# Side-chain swaps in an antibody Fv against HypA

The target was the archaeal hydrogenase maturation nickel metallochaperone HypA: MVKVENFLCPRCGAFFNGFTALSRRDNKTNICSPCGTDEAMFDLNIHLFEDGKEKEILIEKEVKWLKHE

The starting Fv, numbered sequentially along each chain: VH: QVQLQESGPGLVKPSETLSLTCTVSGYSLSRGDYLGWIRQPPGKGLEWIGSINVNEVAFYNPSLKTRVTISVDTSKNQFSLKLSSVTAADTAVYYCARRSRGGYYDSGGYYELIVIWGQGTMVTVSS VL: QSALTQPPSASGSPGQSVTISCTGTSSKVGFLGFVSWYQQHPGKAPKLMIYEVSKRPSGVPDRFSGSKSGNTASLTVSGLQAEDEADYYCSSGAGSLDGVFGGGTKLTVL

A model of the two together, with the target as the first chain:
């Protein structure tokens, strides 16, 4: 595993030094490790506190940072 | 330096909507920020109301969810709280708070979490 | 929906150590890896003392420490000083959300 320096995280927009994580949203995009933690916490909160159509709306908002360009 | 300031009416009548705004200064809101509202009735503990990020991912306390809306306006560097159908039980000090990651991570791959609270604003629900 | 239980009070003499507990009601919702601790003096906003179970923000003395075992998180304050007298709250949902708060513990320095 190779550490990155001054990595611009596409999920949060902050610069990061360290080991990246793969986004759980697409299993392709590298994100900073704190954003990896935030994605795990989003998934947990969705499981614990939301259901139905509200869950789908929240998921759509959570993946907005993934642009198709 | 980053500051948060709550603003809005200090007195709200029963059955009406409590509306507060939190203005963030010294810092522009970004995708890494999580913005929250917390309240504290006089002499009682802290109660989380809800939180939101700039992509409008919001989570609410289940006990309040049917009455609460939190929104964010990044162009004004503000986020807001609306709590409908208030009763005397909603009398409390209302705080806004911001959670963010400070600065660069060093070569060790760790980060510092920064949480900044506003000073709070007292809202009384009374006829 | 997780409920977090704290003792309503704790006390110790200057120089002693005190531990405040925070227990989740179920392993499913209690502590899934993240706990924060907040200090609140009368009339003031809370201050973050511990995040992610055991990490300290800059400016928090190292006599404040945190740990977790099973469904119980603990805040330990060693070398008690008068200014440590305050209310202390645990919160679960660290990371992207500071969600549920415990009921609070009033720490008295004797």
């Amino acid at each position: 595993m190779v550490k990155v320096e001054n990595f611009l995280c596409p999920r949060c927009g902050a610069f990061f030094n360290g080991f990246t994580a793969l986004s759980r949203r697409d299993n392709k995009t590298n994100i900073c490790s704190p954003c990896g933690t935030d994605e795990a916490m989003f998934d947990l909160n969705i499981h614990l506190f939301e259901d139905g159509k509200e869950k789908e709306i929240l998921i759509e908002k959570e993946v907005k940072w993934l642009k198709h360009e | 330096q980053v500051q948060l300031q709550e603003s809005g009416p200090g007195l709200v009548k029963p059955s009406e909507t409590l509306s507060l705004t939190c203005t963030v200064s010294g810092y522009s809101l970004s995708r890494g920020d999580y913005l929250g509202w917390i309240r504290q009735p006089p002499g009682k503990g802290l109660e989380w109301i809800g939180s939101i990020n700039v992509n409008e991912v919001a989570f609410y306390n289940p006990s309040l969810k049917t009455r609460v809306t939190i929104s964010v306006d990044t162009s004004k560097n503000q986020f807001s709280l609306k709590l409908s159908s208030v009763t005397a039980a909603d009398t409390a000090v209302y705080y806004c708070a911001r959670r963010s990651r400070g600065g660069y991570y060093d070569s060790g791959g760790y980060y510092e979490l920064i949480v900044i609270w506003g000073q709070g604003t007292m809202v009384t629900v009374s006829s | 929906q997780s409920a977090l239980t704290q003792p309503p009070s704790a006390s110790g003499s200057p120089g002693q150590s005190v531990t405040i507990s925070c227990t989740g009601t179920s392993s499913k919702v209690g502590f899934l890896g993240f706990v924060s601790w907040y200090q609140q003096h009368p009339g003031k906003a809370p201050k973050l003392m511990i995040y992610e179970v055991s990490k300290r923000p800059s400016g928090v003395p190292d006599r404040f420490s945190g740990s977790k075992s099973g469904n119980t998180a603990s805040l330990t304050v060693s070398g008690l000083q008068a200014e440590d007298e305050a209310d202390y709250y645990c919160s679960s949902g660290a990371g992207s959300l500071d969600g549920v708060f415990g009921g609070g513990t009033k720490l008295t320095v004797l």

Every structure and outcome here was predicted by computation rather than measured.

## Heavy-chain V57I/R101N, light-chain S96A

Heavy-chain V57I/R101N with light-chain S96A ranked level with the starting design, which remained the parent. In CDR-H2, Ile57 kept valine's contacts with target Phe42, Lys61 and Glu62 and added Leu58. In CDR-H3, Asn101 replaced arginine's salt bridge to target Asp38 with a hydrogen bond, suggesting that a neutral donor could serve there. The CDR-L3 swap removed only a glancing contact with Asp38.

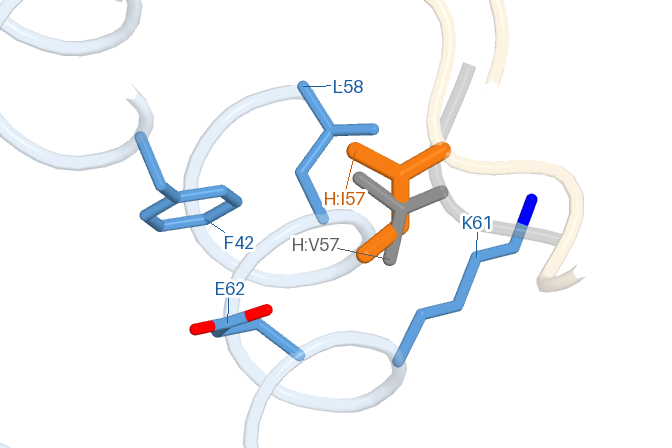
Heavy-chain V57I, with the old side chain gray, the new one orange, and target Phe42, Leu58, Lys61 and Glu62 blue. Each close-up shows one of several predicted models, with close polar atoms joined by dashes; a bond that most other predictions lack is treated as absent in the text.

## Heavy-chain G32V/F59N, light-chain K28Y

Heavy-chain G32V/F59N plus light-chain K28Y ranked lower than the parent. Phe59 in CDR-H2 had rested against target Phe42, Asn45, Ile46, Glu50 and Leu58, whereas the small, polar asparagine only grazed Asn45. The pose shifted and heavy-chain Arg101 lost its salt bridge. These losses probably outweighed new packing by heavy-chain Val32 on target Cys12 and light-chain Tyr28 on target Phe49.

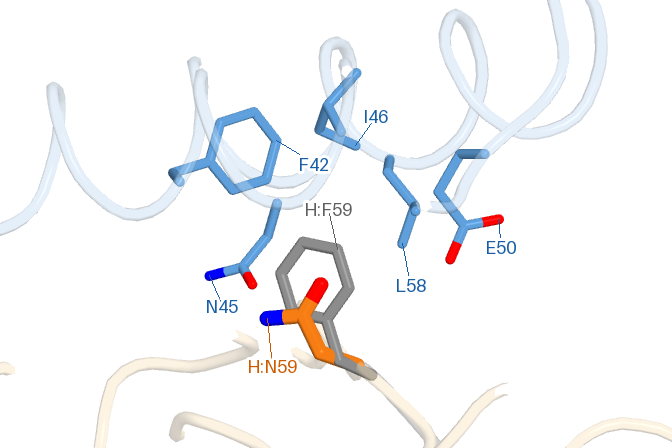
Heavy-chain F59N beside target Phe42, Asn45, Ile46 and Leu58.

## Heavy-chain R31Y/Y104R/S107A

The heavy-chain R31Y/Y104R/S107A mutant ranked worse. Arg31 in CDR-H1 had hydrogen-bonded to the backbone of target Pro10 and Arg11 and leaned on Cys12, but tyrosine made no lasting contact. The CDR-H3 swaps removed only faint contacts, making the loss of arginine's long, flexible donor the likeliest cause.

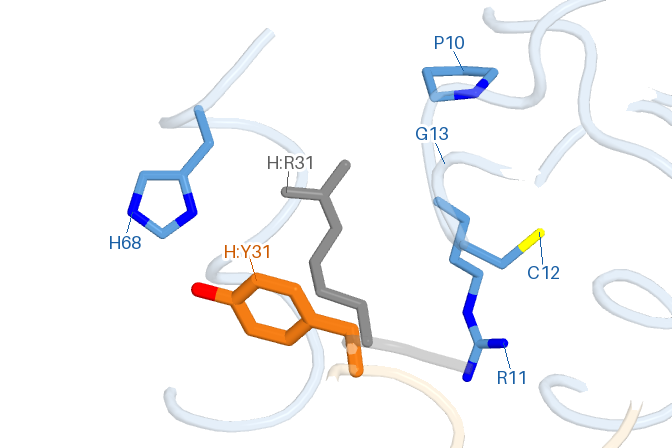
Heavy-chain R31Y near target Pro10, Arg11 and Cys12.

## Heavy-chain F59H/Y104N, light-chain K28Y

With heavy-chain F59H/Y104N and light-chain K28Y, the design ranked lower. His59 retained target Phe42 and Asn45 but lost Ile46, Glu50 and Leu58, so a smaller, more polar ring seemed a poor match for this largely hydrophobic patch. The other swaps altered marginal contacts. Elsewhere, the heavy chain gained a hydrogen bond to target Arg11 but lost one to Lys61 and a salt bridge to Asp38.

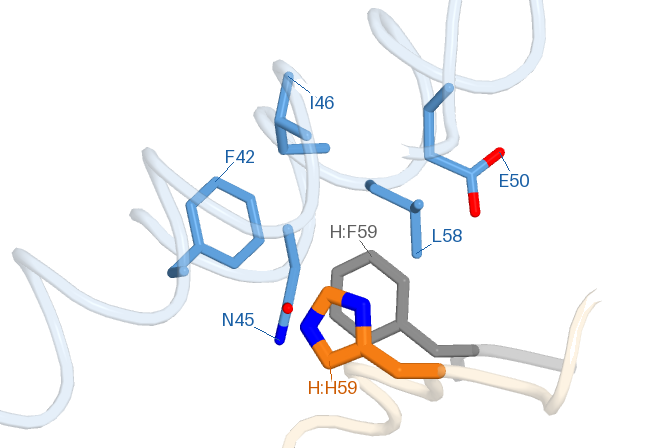
Heavy-chain F59H among target Phe42, Asn45, Ile46 and Leu58.

## Heavy-chain Y34D/Y104D, light-chain K28S

Heavy-chain Y34D/Y104D with light-chain K28S ranked about the same and was not kept. Tyr34 in CDR-H1 had lain against target Asp38, so aspartate brought like charges together. New hydrogen bonds from heavy-chain Asn53 and Asn55 to target Glu62 may have offset both this repulsion and heavy-chain Glu56's lost hold on target Lys61.

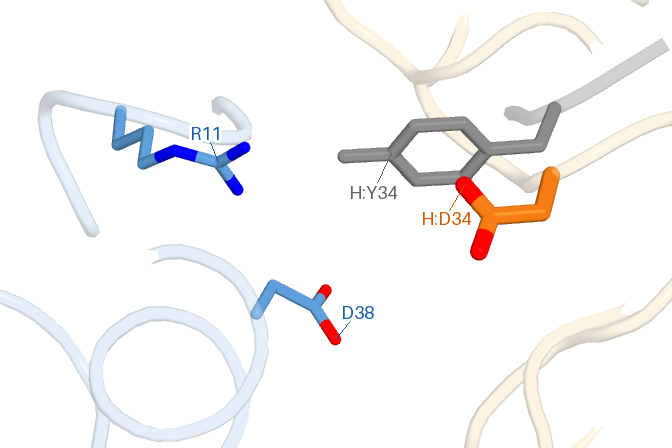
Heavy-chain Y34D with target Arg11 and Asp38.

## Heavy-chain V57R/F59Y, light-chain A94V

Heavy-chain V57R/F59Y combined with light-chain A94V ranked far worse. No reliable pose emerged, so the new contacts were unknown. A bulky charge and an added hydroxyl may have disturbed CDR-H2 packing around target Phe42, although the CDR-L3 swap near target Met41 could also have contributed.

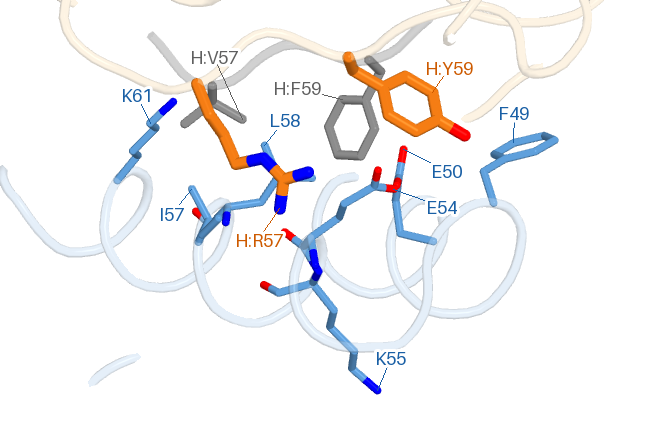
Heavy-chain V57R/F59Y laid onto the parent's pose, near target Phe49, Glu50, Leu58 and Lys61.

## Heavy-chain E56S/V57Q/Y104N

Heavy-chain E56S/V57Q/Y104N ranked far lower, and the antibody could not be placed with confidence. In the parent, Glu56 and Val57 had both contacted target Lys61. Polar glutamine may have been unable to replace valine's compact hydrophobic surface, but that swap was not tested alone.

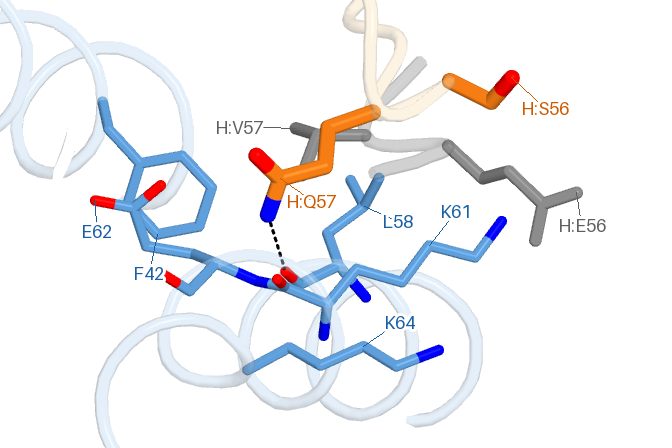
Heavy-chain E56S/V57Q beside target Phe42, Leu58, Lys61 and Glu62.

## Heavy-chain R31L/V57D/S107G

The heavy-chain R31L/V57D/S107G mutant ranked far worse, again without a trustworthy pose. Leucine's side chain cannot donate the hydrogen bonds that Arg31 had made, and aspartate would put a charge against target Phe42. Either could plausibly have undermined the interface.

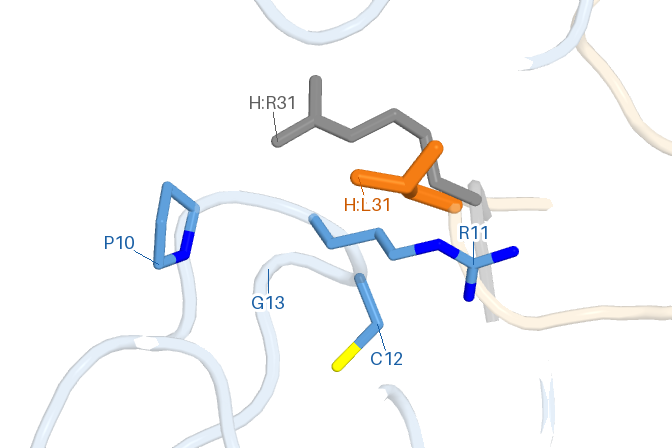
Heavy-chain R31L laid onto the parent's pose, by target Pro10, Arg11 and Cys12.

## Light-chain F34M/A94G/D98P

Light-chain F34M/A94G/D98P ranked higher and became the parent. In CDR-L1, Phe34 had contacted target Thr37, while flexible, nonpolar Met34 settled against Met41. In CDR-L3, Gly94 brushed target Met41 and Asn45, and Pro98 stayed off the target. Heavy-chain Phe59 also gained target Phe49. Better hydrophobic packing may explain the gain, though glycine and proline could have helped by reshaping their loop.

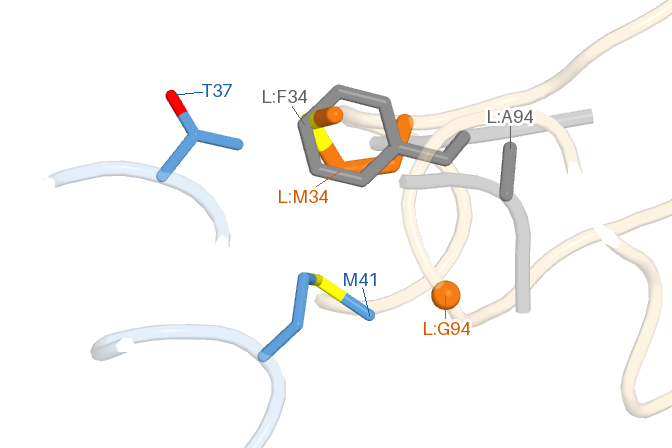
Light-chain F34M/A94G with target Thr37 and Met41.

## Heavy-chain Y34K/E56G/F59L

Against the new parent, heavy-chain Y34K/E56G/F59L ranked far lower. Leu59 kept only target Asn45 from phenylalanine's broad footprint, suggesting that hydrophobicity without the flat ring was insufficient. Lys34 did not pair with target Asp38 despite its opposite charge, and Gly56 nearly lost target Lys61.

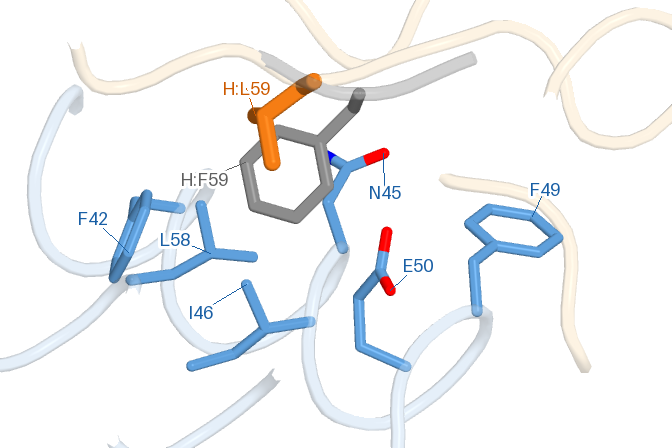
Heavy-chain F59L among target Phe42, Asn45, Ile46 and Phe49.

## Heavy-chain A58D/R101E/Y105R

Heavy-chain A58D/R101E/Y105R ranked worse. Glu101 still met target Pro34 and added Cys12, but it placed a negative charge beside Asp38, where arginine had formed a salt bridge. The other swapped positions remained peripheral, so charge reversal was the likeliest explanation.

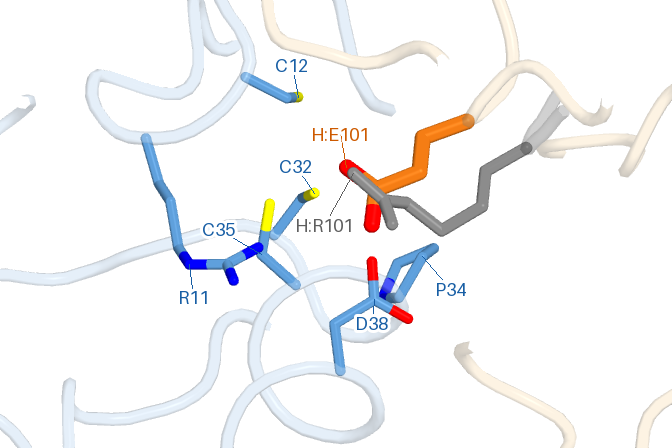
Heavy-chain R101E near target Cys12, Pro34 and Asp38.

## Heavy-chain R99E, light-chain F31Y/G93Y

The mutant carrying heavy-chain R99E and light-chain F31Y/G93Y ranked far worse. The salt bridge from Arg99 in CDR-H3 to target Asp38 vanished, and a new hydrogen bond there from heavy-chain Tyr34 apparently could not compensate. The light-chain swaps may also have mattered: Tyr31 kept target Leu44 but lost Leu48, and Tyr93 added bulk against target Met41.

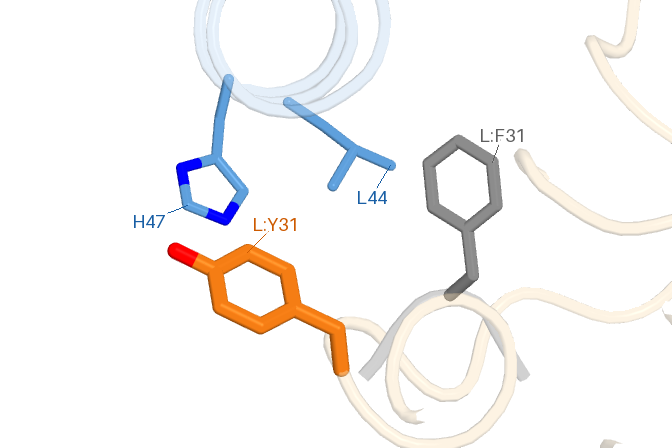
Light-chain F31Y by target Leu44 and His47, with the parent laid onto the mutant's pose.

## Heavy-chain Y110Q, light-chain M34Y/V100I

Heavy-chain Y110Q with light-chain M34Y/V100I ranked better and was carried forward as the parent. Light-chain Tyr34 preserved the contact with target Met41, and Ile100 in CDR-L3, a carbon larger than valine, reached target Phe49. Light-chain Lys28 also gained a hydrogen bond to the backbone of target His47. These additions probably helped, while contacts revealed no role for heavy-chain position 110.

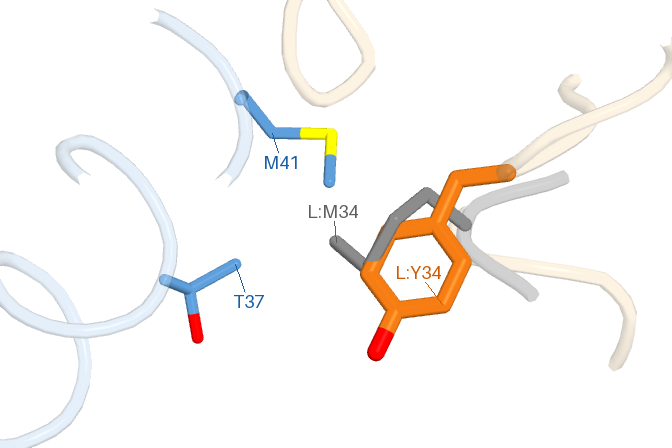
Light-chain M34Y beside target Thr37 and Met41.

## Heavy-chain F59L/R101L/Y111W

Heavy-chain F59L/R101L/Y111W ranked far lower than that parent. Leu59 again held only target Asn45, and Leu101 gave up arginine's bonds to target Asp38 and the Pro34 backbone. Trp111 in CDR-H3 spread onto target Phe15 and Phe16, but the pose shifted and light-chain contacts with target Met41 and His47 were lost. The extra aromatic packing seemingly could not repay those losses.

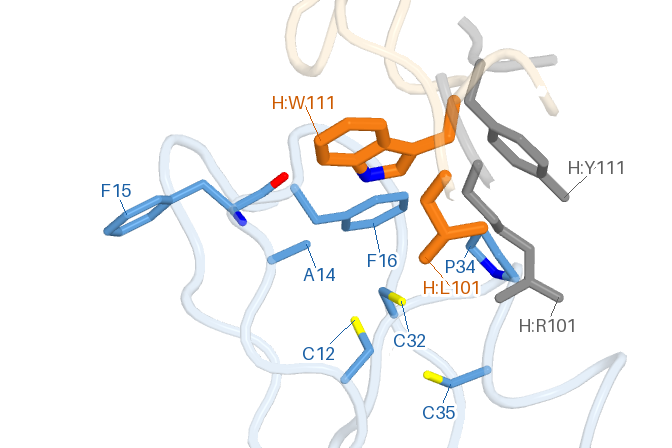
Heavy-chain R101L/Y111W near target Cys12, Phe15, Phe16 and Pro34.

## Heavy-chain R31Q/R101F/Y111L

With heavy-chain R31Q/R101F/Y111L, the design ranked worse. Gln31 kept target Cys12 but lost the backbone hydrogen bonds. Phe101 lay against target Pro34 and Thr37 without bonding to Asp38, and Leu111 only skimmed the surface. Packing again appeared a poor substitute for arginine's polar contacts.

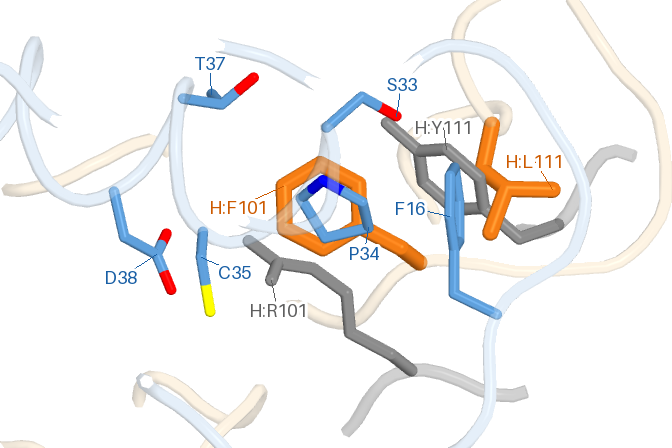
Heavy-chain R101F/Y111L with target Phe16, Pro34, Thr37 and Asp38.

## What the predictions favored

The best design carried heavy-chain Y110Q and light-chain F34Y/A94G/D98P/V100I. It ranked far higher than the start, with a moderately confident predicted interface.

Its sequence: VH: QVQLQESGPGLVKPSETLSLTCTVSGYSLSRGDYLGWIRQPPGKGLEWIGSINVNEVAFYNPSLKTRVTISVDTSKNQFSLKLSSVTAADTAVYYCARRSRGGYYDSGGQYELIVIWGQGTMVTVSS VL: QSALTQPPSASGSPGQSVTISCTGTSSKVGFLGYVSWYQQHPGKAPKLMIYEVSKRPSGVPDRFSGSKSGNTASLTVSGLQAEDEADYYCSSGGGSLPGIFGGGTKLTVL

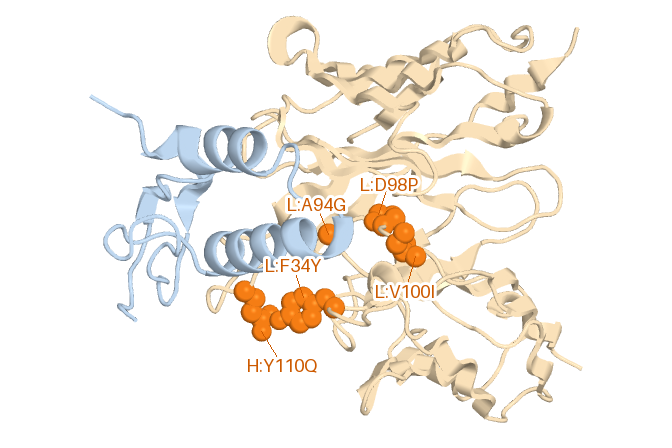
The final complex, with HypA pale blue, the Fv pale orange and side chains that differ from the start as orange spheres.

Because swaps always came in groups, each position's preference is an inference. On the heavy chain, the predictions favored Phe59 and a compact hydrophobe, valine or isoleucine, at 57 against the helical patch around target Phe42. They also favored Arg31 for the backbone of target Pro10 and Arg11, and Arg99 plus a hydrogen-bond donor at 101, arginine or asparagine, for target Asp38.

On the light chain, they favored methionine or tyrosine at 34 against target Met41 and isoleucine at 100 against target Phe49, alongside Gly94 and Pro98 in CDR-L3.

The heavy-chain swaps to avoid, by these predictions, were those that replaced Phe59 or Arg31, made position 57 polar or charged, reversed the charge at 99 or 101, or left 101 purely hydrophobic.